Target, competence protein ComFB: MLNISNYYERLVIDQLWRLAEQADEPFSQAFQEDVACLALNKLPPCYVRNTIDKGINVNEQQYQEMAGAVDIAVEQAIQQVLRRPREHRND

Starting antibody Fv: VH: QLQLQESGPGLVKPSETLTLTCTVSGGPILSRNANNVWIRQPPGKGLEWIGHIRSGGLTAYNPSLKSRVTVSVDTSKNQFSLKLNSVAATDTALYYCARIFQRSRYDIKVIWGQGTLVTVSS VL: QSALTQPASVSGSPGQSITISCTGTSSDVGRLSNRSWYQQHPGKAPELMIYKVSLRPSGVSDRFSGSKSGNTASLTISGLQAEDEADYYCSSSNILGVYVFGGGTKLTVL

Backbone model:
């Protein structure tokens, strides 16, 4: 098993957490997974061996650009999930 | 410390475009922890959310106004703006800019501008 | 017109408890909504009193409490005081950031 990961996974999960802070009820696991997959497929690859070292080496401007891209991708993903017909949508 | 100040005309003629600007001081205009909002209140009536702009330049609008409204940001001036097309007497209101700032589940603050009265009169 | 329905007015005497209701309509995205309450004194900007149904921002008295049952959120003010006389607005937002205010409730302290 290779010790590699996509740094955007961490940023996408963090954004889903921030959105959950606003909700009256928790998001379903299925909703979160659908949104995360769609969002990550819209983001460029960012594979690293150590996500902590990547986080330390990202300057403020780079972080704001990445966070902005994540926010856009997550919103687009949410819109895609919510447009699915109710009888075919995971809850 | 963090402050919002509205600017723009107090009087607009019917069918013209209303443009209001909110200057944010004490912090960056776009932040993942903050949502920049326009809200209005007609004289003697209730609050109406108009729209917002947040991190990533993402916007959302009141469906009843969506065809006429644009919210935008100018990061170089640390300002966000409201543009409302084709105004009518029913658009006469006190206009607020506001910023909803939330760093955590238990740390939230809403900061309001002073409000600016806009009258639509022929 | 608002998707959140509030009574136009309520009244109470000093020391009493009062409750203001706020009823929304059900939707697919309504389960993700964030219910909040704002207090507005005449000539002033609104102030956030309750968010996420029942949480109080720092500095808001514990005389203010919030709850929700089904589509109806409630603001309860205990130990009613003269300075509580104001307009009260409920609000809701969805995950896409669309926000709505109720029509407002005028609280009169007798």
């Amino acid at each position: 098993m290779l010790n590699i990961s996509n740094y955007y996974e961490r940023l996408v999960i963090d954004q889903l957490w921030r959105l959950a802070e606003q909700a009256d009820e928790p998001f379903s696991q299925a909703f979160q997974e659908d949104v995360a997959c769609l969002a990550l497929n819209k983001l460029p690859p960012c594979y690293v061996r150590n996500t902590i070292d990547k986080g330390i080496n990202v300057n403020e401007q780079q972080y704001q650009e990445m966070a902005g891209a994540v926010d856009i991708a997550v919103e687009q993903a949410i819109q895609q999930v919510l447009r699915r017909p109710r009888e075919h949508r995971n809850d | 410390q963090l402050q919002l100040q509205e600017s723009g005309p107090g009087l607009v003629k019917p069918s013209e475009t209303l443009t209001l600007t909110c200057t944010v001081s004490g912090g960056p205009i776009l932040s993942r922890n903050a949502n920049n909002v326009w809200i209005r209140q007609p004289p003697g009536k209730g609050l109406e959310w108009i729209g917002h702009i947040r991190s990533g330049g993402l916007t959302a609008y009141n469906p009843s106004l969506k065809s006429r409204v644009t919210v935008s940001v100018d990061t170089s001036k640390n300002q966000f703006s409201l543009k409302l097309n084709s105004v009518a007497a029913t658009d006469t209101a006190l206009y607020y800019c506001a910023r909803i700032f939330q760093r955590s589940r238990y740390d939230i603050k809403v900061i309001w501008g002073q409000g600016t009265l806009v009258t639509v009169s022929s | 017109q608002s998707a959140l329905t509030q009574p136009a007015s309520v009244s109470g005497s000093p020391g009493q408890s009062i409750t203001i209701s706020c009823t929304g309509t059900s939707s697919d995205v309504g389960r993700l909504s964030n219910r909040s309450w704002y207090q507005q004194h005449p000539g002033k900007a609104p102030e956030l009193m309750i968010y996420k149904v029942s949480l109080r921002p720092s500095g808001v008295s514990d005389r203010f409490s919030g709850s929700k049952s089904g589509n109806t959120a409630s603001l309860t003010i205990s130990g009613l005081q003269a300075e509580d006389e104001a307009d009260y607005y409920c609000s809701s937002s969805n995950i896409l950031g669309v926000y709505v205010f109720g029509g407002g409730t005028k609280l009169t302290v007798l």

The site on ComFB was largely helical. It comprised an acidic stretch at Asp71 and Glu75, a hydrophobic patch around Phe27, Phe31 and Ile78, and a mostly acidic segment from Glu21 to Glu25, where the helix bearing Arg18 ran into a loop.

Antibody residues are marked HC (heavy chain) or LC (light chain) and numbered sequentially along each chain; unmarked residues belong to ComFB. Each round was compared with the baseline, the best design up to that point. All structures and outcomes were predicted by computation, and none was checked by experiment.

## Round 1: HC R54K and HC A60Q

In CDR-H2, HC Arg54 formed a salt bridge with Glu75, while HC Ala60 made no consistent contact. Replacing them with lysine and glutamine was predicted to be beneficial, and the pair entered the baseline. HC Lys54 kept the bridge, and HC Gln60 added a hydrogen bond to Glu75, plausibly satisfying that carboxylate more fully. The light chain also gained contacts, including LC Ile95 with Leu19.

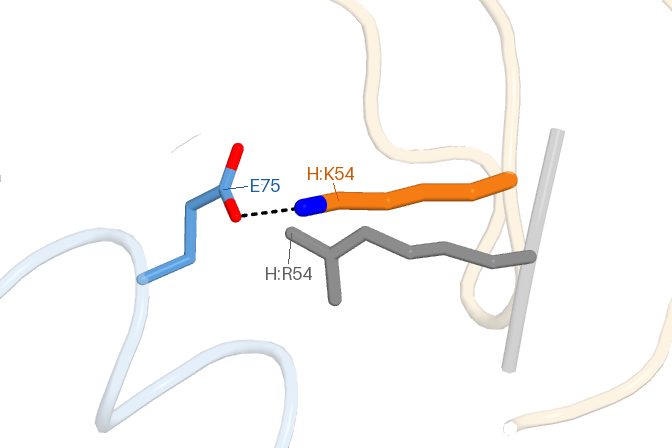
HC R54K beside Glu75, with the old side chain gray, the new one orange and the target blue. Each close-up shows one of several predicted models, with close polar atoms joined by dashes; the text counts only contacts that most of the models share.

## Round 2: LC S93K

LC Ser93 in CDR-L3, which had no regular partner on the target, became lysine. The substitution was predicted to be neutral and was not kept. The lysine only grazed Gln22, while HC Arg105 lost its contacts with Glu21 and LC Arg31 its hydrogen bond to Asp91.

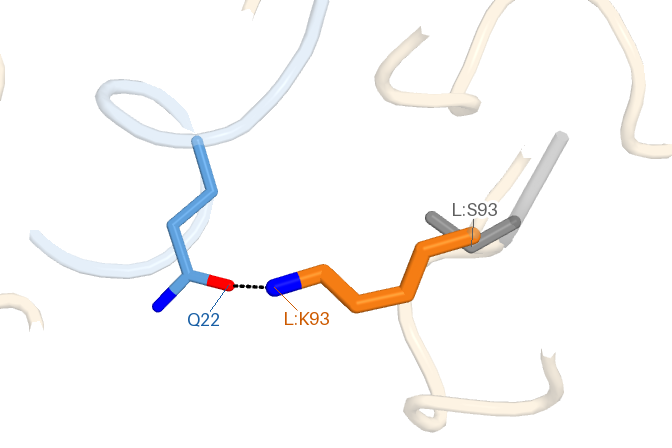
LC S93K near Gln22.

## Round 3: HC R105F

Phenylalanine replaced HC Arg105 in CDR-H3, which lay against Glu21 and formed a salt bridge with it. This was expected to reduce affinity sharply, and no reliable binding pose emerged. An aromatic ring probably suited this polar segment poorly. Loss of the bridge alone seemed an insufficient explanation, since round 2 had tolerated that.

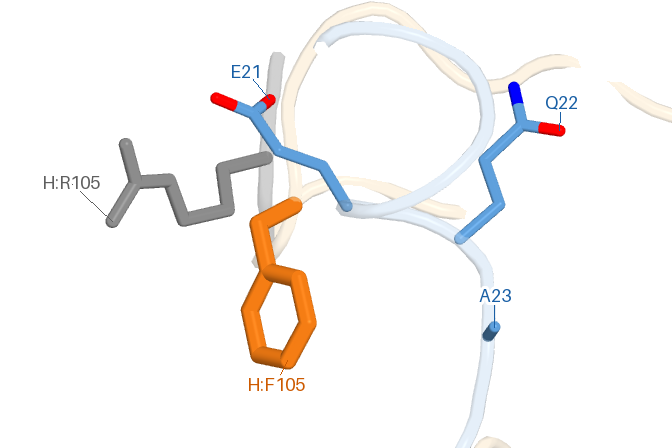
HC R105F laid onto the baseline pose, with Glu21, Gln22 and Ala23.

## Round 4: LC K52I

LC Lys52 in CDR-L2 donated a hydrogen bond to the Glu21 backbone and rested against Gln22. Isoleucine here was expected to enhance affinity and was carried forward. It packed against Gln22 and Asp24, suggesting that a compact nonpolar group fitted better than a flexible charged one. Elsewhere, LC Leu32 reached Phe31, and HC Arg105 exchanged its salt bridge for a hydrogen bond to the Ala23 backbone.

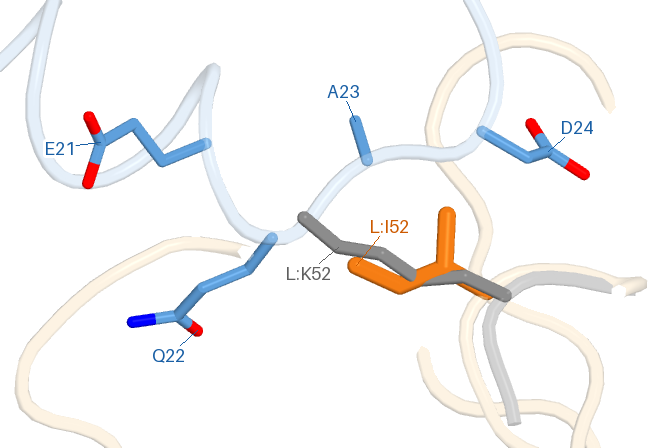
LC K52I beside the segment from Glu21 to Asp24.

## Round 5: LC S27D and LC L96N

LC Ser27, which brushed Arg86, became aspartate, and LC Leu96, which nestled against Glu75, Ile78 and Gln79, became asparagine. The variant was far inferior by the score. The antibody adopted a different pose, with LC Asp27 making no lasting contact and LC Asn96 just reaching Asp53. Loss of the leucine's nonpolar packing was a likely cause, although neither substitution was tested alone.

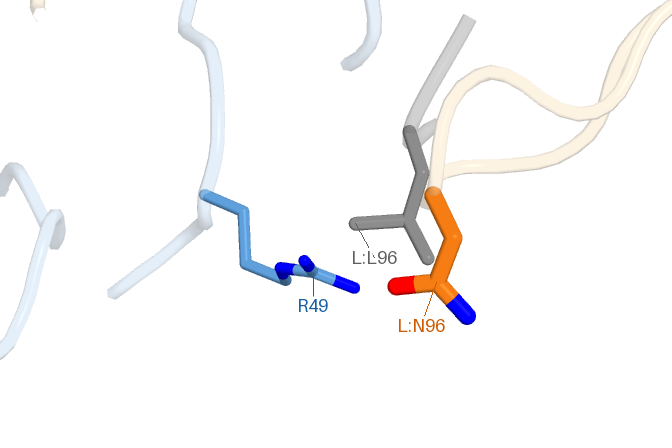
LC L96N near Arg49, with the baseline antibody laid onto the new pose.

## Round 6: HC Q60A and LC I52K

HC Gln60 hydrogen-bonded to Glu75, and LC Ile52 sat against Gln22 and Asp24. Returning both to their starting residues was expected to hurt. HC Ala60 lost the bond, LC Lys52 engaged Gln22 but not Asp24, and LC Ile95 came away from Phe31. The result agreed with round 4 but left the glutamine's own contribution unresolved.

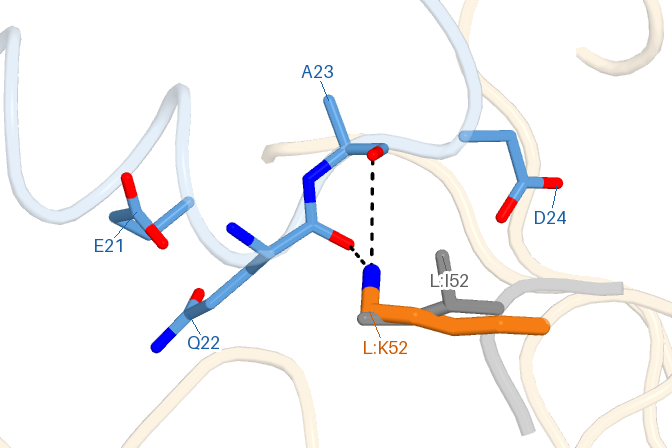
LC I52K with Glu21, Gln22, Ala23 and Asp24.

## Round 7: HC R32I and LC N34H

HC Arg32 in CDR-H1 formed a salt bridge with Asp71, hydrogen-bonded to Gln15, Tyr63 and Arg18, and lay against Ala67 and the like-charged Arg18. LC Asn34 in CDR-L1 bonded to the Gln22 backbone. Substituting isoleucine and histidine, respectively, was predicted to be strongly deleterious. The antibody could not be placed with confidence. Isoleucine could not have reproduced the arginine's polar network, though the bulkier histidine may also have contributed.

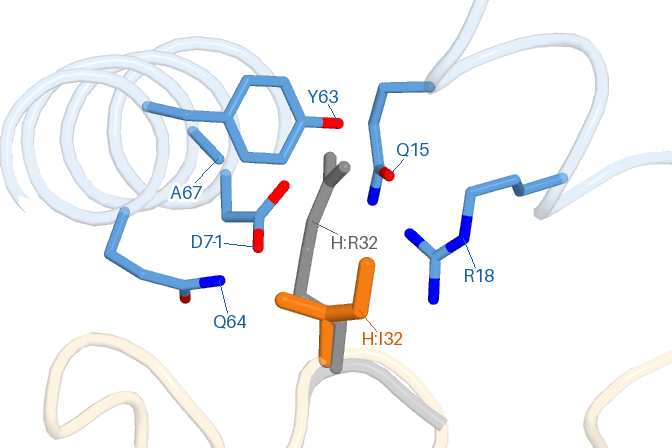
HC R32I overlaid on the baseline pose, among Gln15, Arg18, Tyr63, Ala67 and Asp71.

## Round 8: HC R32D and HC G56Q

Aspartate replaced HC Arg32, the partner of Asp71, and glutamine replaced HC Gly56, which lightly touched Ile72. The pair was expected to hurt severely, and the pose was again uncertain. Charge reversal probably turned attraction to Asp71 into repulsion. Rounds 7 and 8 both implicated the arginine, although neither isolated it.

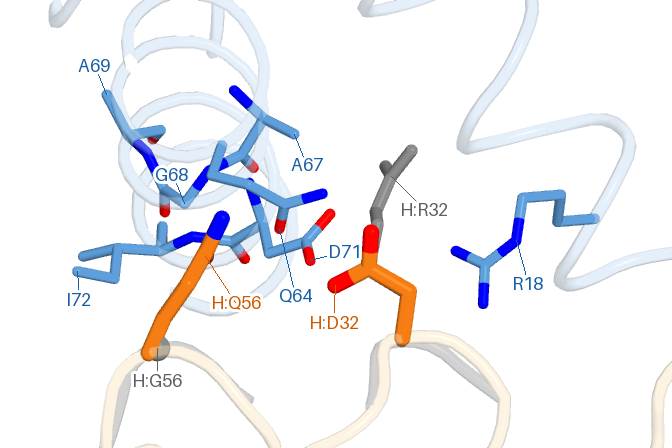
HC R32D and HC G56Q on the baseline pose, with target residues including Arg18, Asp71 and Ile72.

## Round 9: HC K54R

HC Lys54, salt-bridged to Glu75, reverted to arginine. This variant was inferior by the score, so lysine stayed. Arginine made the same bridge, but HC Arg32 lost its packing against Ala67. This single substitution showed a preference for lysine that charge could not explain; its smaller end group may have fitted more easily.

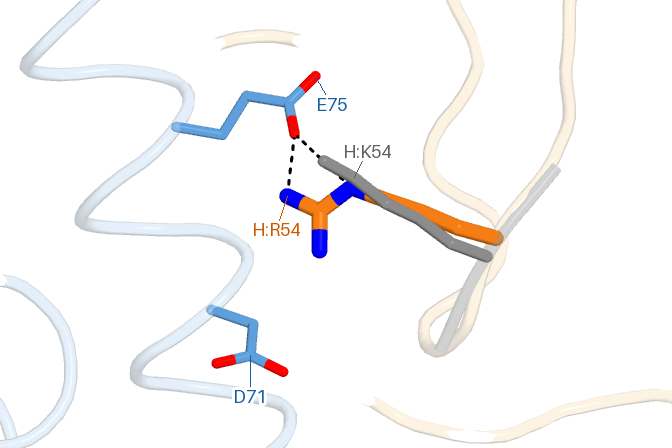
HC K54R with Asp71 and Glu75.

## Round 10: LC S33P

LC Ser33 shared a backbone-to-backbone hydrogen bond with Asp24. Proline in its place was expected to reduce affinity greatly. The pose shifted, leaving the proline only skimming Asp24 and Glu25. LC Leu32 parted from Phe27 and Phe31, and HC Leu58 from Asp71. With no amide hydrogen and a constrained backbone, proline probably disrupted the pairing of the two loops.

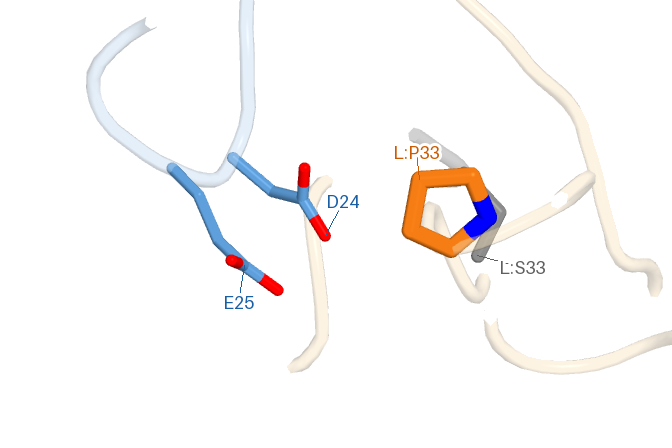
LC S33P near Asp24 and Glu25, with the baseline antibody laid onto the new pose.

## Round 11: HC R105F and LC N34Q

HC Arg105, now lying against Glu21 and bonded to the Ala23 backbone, became phenylalanine. LC Asn34, bonded to the Gln22 backbone, became glutamine. By the score, the combination was far inferior, and it gave no dependable pose. The phenylalanine had done similar damage alone in round 3, so little could be inferred about the glutamine.

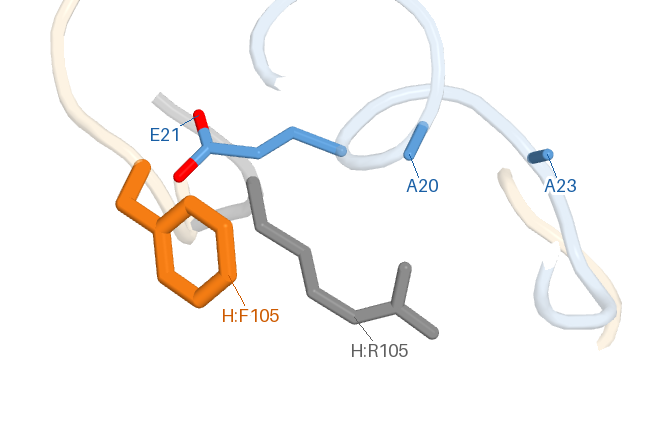
HC R105F superimposed on the baseline pose, beside Ala20, Glu21 and Ala23.

## Round 12: LC D28G

Glycine replaced LC Asp28, a CDR-L1 residue with no persistent target contact. The substitution was predicted to be deleterious. Glycine likewise made no steady contact, yet the pose changed. Direct contacts did not explain the result, though added loop flexibility was one possibility.

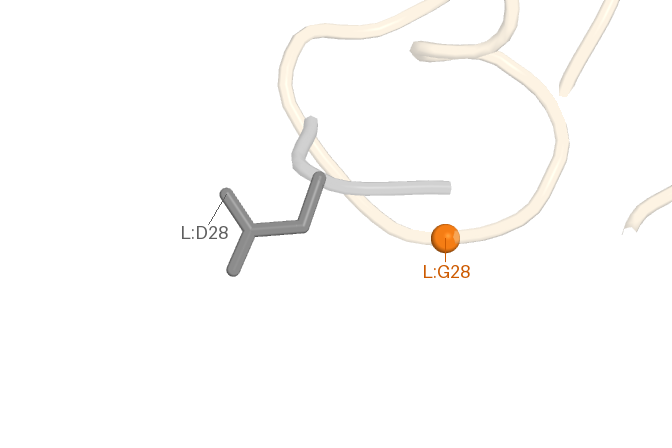
LC D28G, with the baseline antibody laid onto the new pose and no target residue close enough to draw.

## Round 13: LC N34D and LC R35S

LC Asn34, with its hydrogen bond to the Gln22 backbone, became aspartate, while LC Arg35, in marginal contact with Asp24, became serine. Together they were expected to hurt badly, and no convincing complex was obtained. The pair removed hydrogen-bond donors and made CDR-L1 more negative, both plausibly unfavorable opposite an acidic loop.

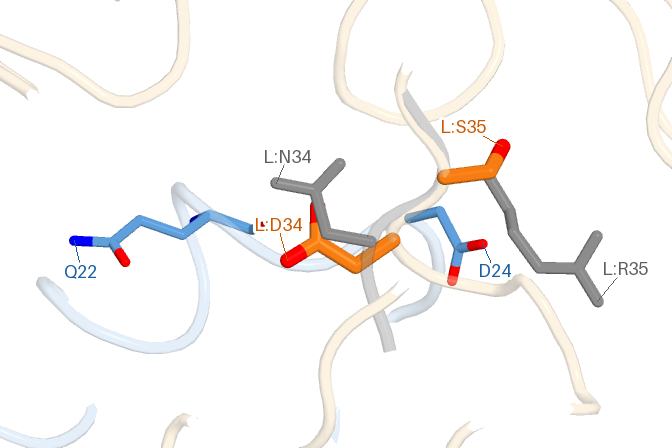
LC N34D and LC R35S on the baseline pose, with Gln22 and Asp24.

## Round 14: HC N33D and LC N34S

Aspartate replaced HC Asn33, which only brushed Arg18, and serine replaced LC Asn34 at the Gln22 backbone. The variant was expected to enhance affinity and became the baseline. HC Asp33 formed a salt bridge with Arg18, LC Ser34 preserved the hydrogen bond, and framework residue LC Lys68 gained a bridge to Glu25. Pairing Arg18 with an acid may have offset its closeness to HC Arg32, but the gain could not be assigned to either substitution alone.

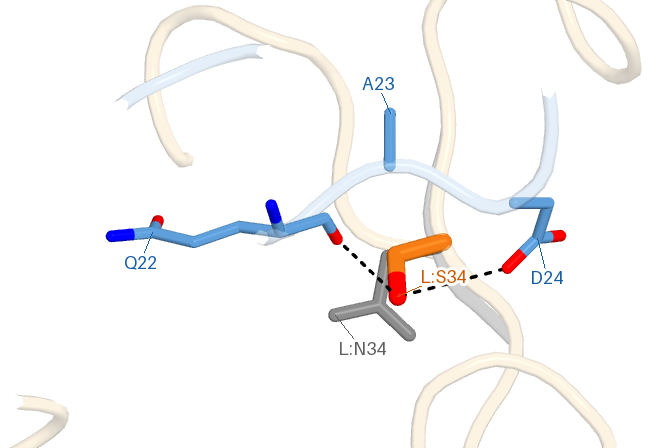
LC N34S beside Gln22, Ala23 and Asp24.

## Round 15: HC G56H

HC Gly56, at the edge of Ile72, became histidine. The predicted effect was neutral, and glycine was retained. The ring settled against Gly68 and Ile72 while HC Arg32 lost its packing with Ala67, so gain and loss may have cancelled. This tolerance of bulk also suggested that HC R32D had been the main problem in round 8.

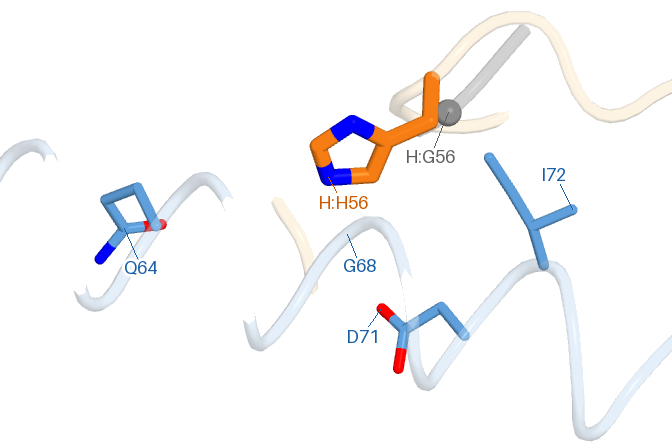
HC G56H among Gln64, Gly68, Asp71 and Ile72.

## Round 16: LC S93K

LC Ser93, still without a regular partner, was changed to lysine in the updated baseline. The variant was about equal by the score and was not adopted. This time the lysine hydrogen-bonded to Gln22, and HC Arg32 regained a bond to Tyr63. The added bonds may merely have repaid the cost of displacing water.

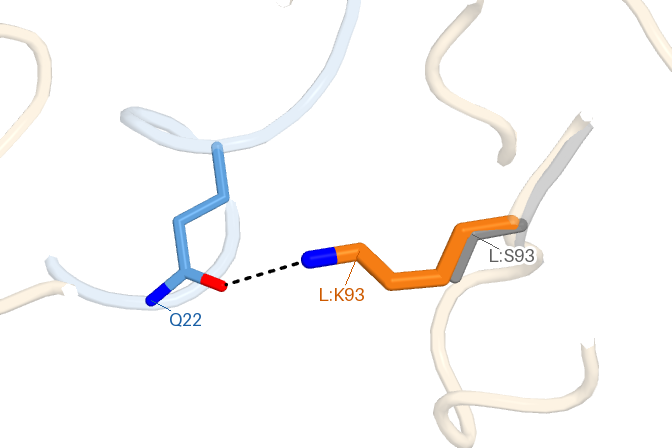
LC S93K alongside Gln22.

## Round 17: HC L58N and LC L96Q

HC Leu58 rested on Ile72 and Glu75, and LC Leu96 on Glu75, Ile78 and Gln79. Exchanging them for asparagine and glutamine was predicted to be highly deleterious, and no trustworthy pose resulted. Polar amides were probably poor replacements for leucines covering the helix's isoleucines. This echoed round 5, although the two positions were not separated.

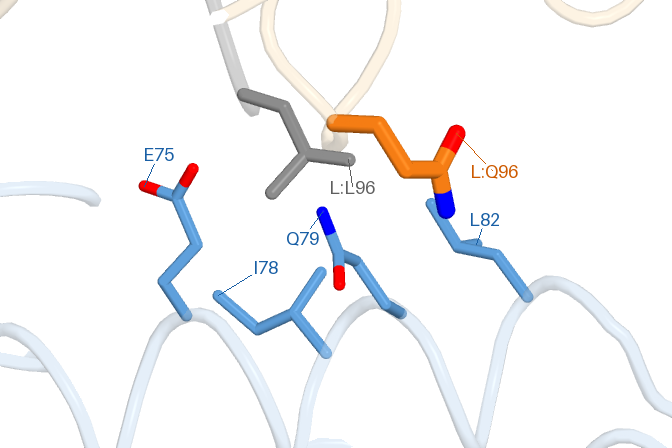
LC L96Q laid onto the baseline pose, with Glu75, Ile78, Gln79 and Leu82.

## The resulting design

The best design overall came from round 14: VH: QLQLQESGPGLVKPSETLTLTCTVSGGPILSRDANNVWIRQPPGKGLEWIGHIKSGGLTQYNPSLKSRVTVSVDTSKNQFSLKLNSVAATDTALYYCARIFQRSRYDIKVIWGQGTLVTVSS VL: QSALTQPASVSGSPGQSITISCTGTSSDVGRLSSRSWYQQHPGKAPELMIYIVSLRPSGVSDRFSGSKSGNTASLTISGLQAEDEADYYCSSSNILGVYVFGGGTKLTVL

It carried HC N33D, HC R54K, HC A60Q, LC N34S and LC K52I. It was far superior to the start by the score, although its interface was predicted with only moderate confidence.

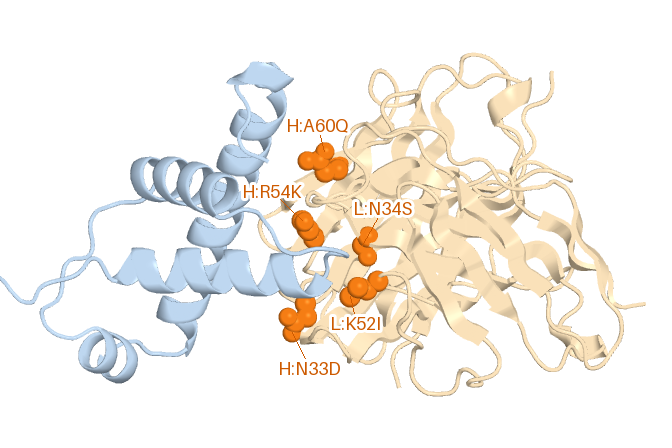
The final complex, with ComFB pale blue, the antibody pale orange and side chains that differ from the start as orange spheres.

The predictions favored a heavy chain that matched the charges of the ComFB helices: HC Arg32 opposite Asp71, HC Asp33 opposite Arg18, and HC Lys54, in preference to arginine, with HC Gln60 at Glu75. They also favored nonpolar side chains over the hydrophobic surfaces, with HC Leu58 and LC Leu96 on Ile72 and Ile78. LC Leu32 and LC Ile95 covered Phe27 and Phe31, though neither was varied.

From Glu21 to Asp24, the favored contacts were largely hydrogen bonds to the target backbone, made by HC Arg105, LC Ser33 and a small neutral donor at LC position 34, with LC Ile52 packing alongside. Extra contacts from HC position 56 or LC position 93 brought no predicted advantage.

Single substitutions argued against phenylalanine at HC position 105, proline at LC position 33 and glycine at LC position 28. Paired substitutions argued, less directly, against removing HC Arg32, making the interface leucines polar, or adding negative charge opposite the target's acidic loop.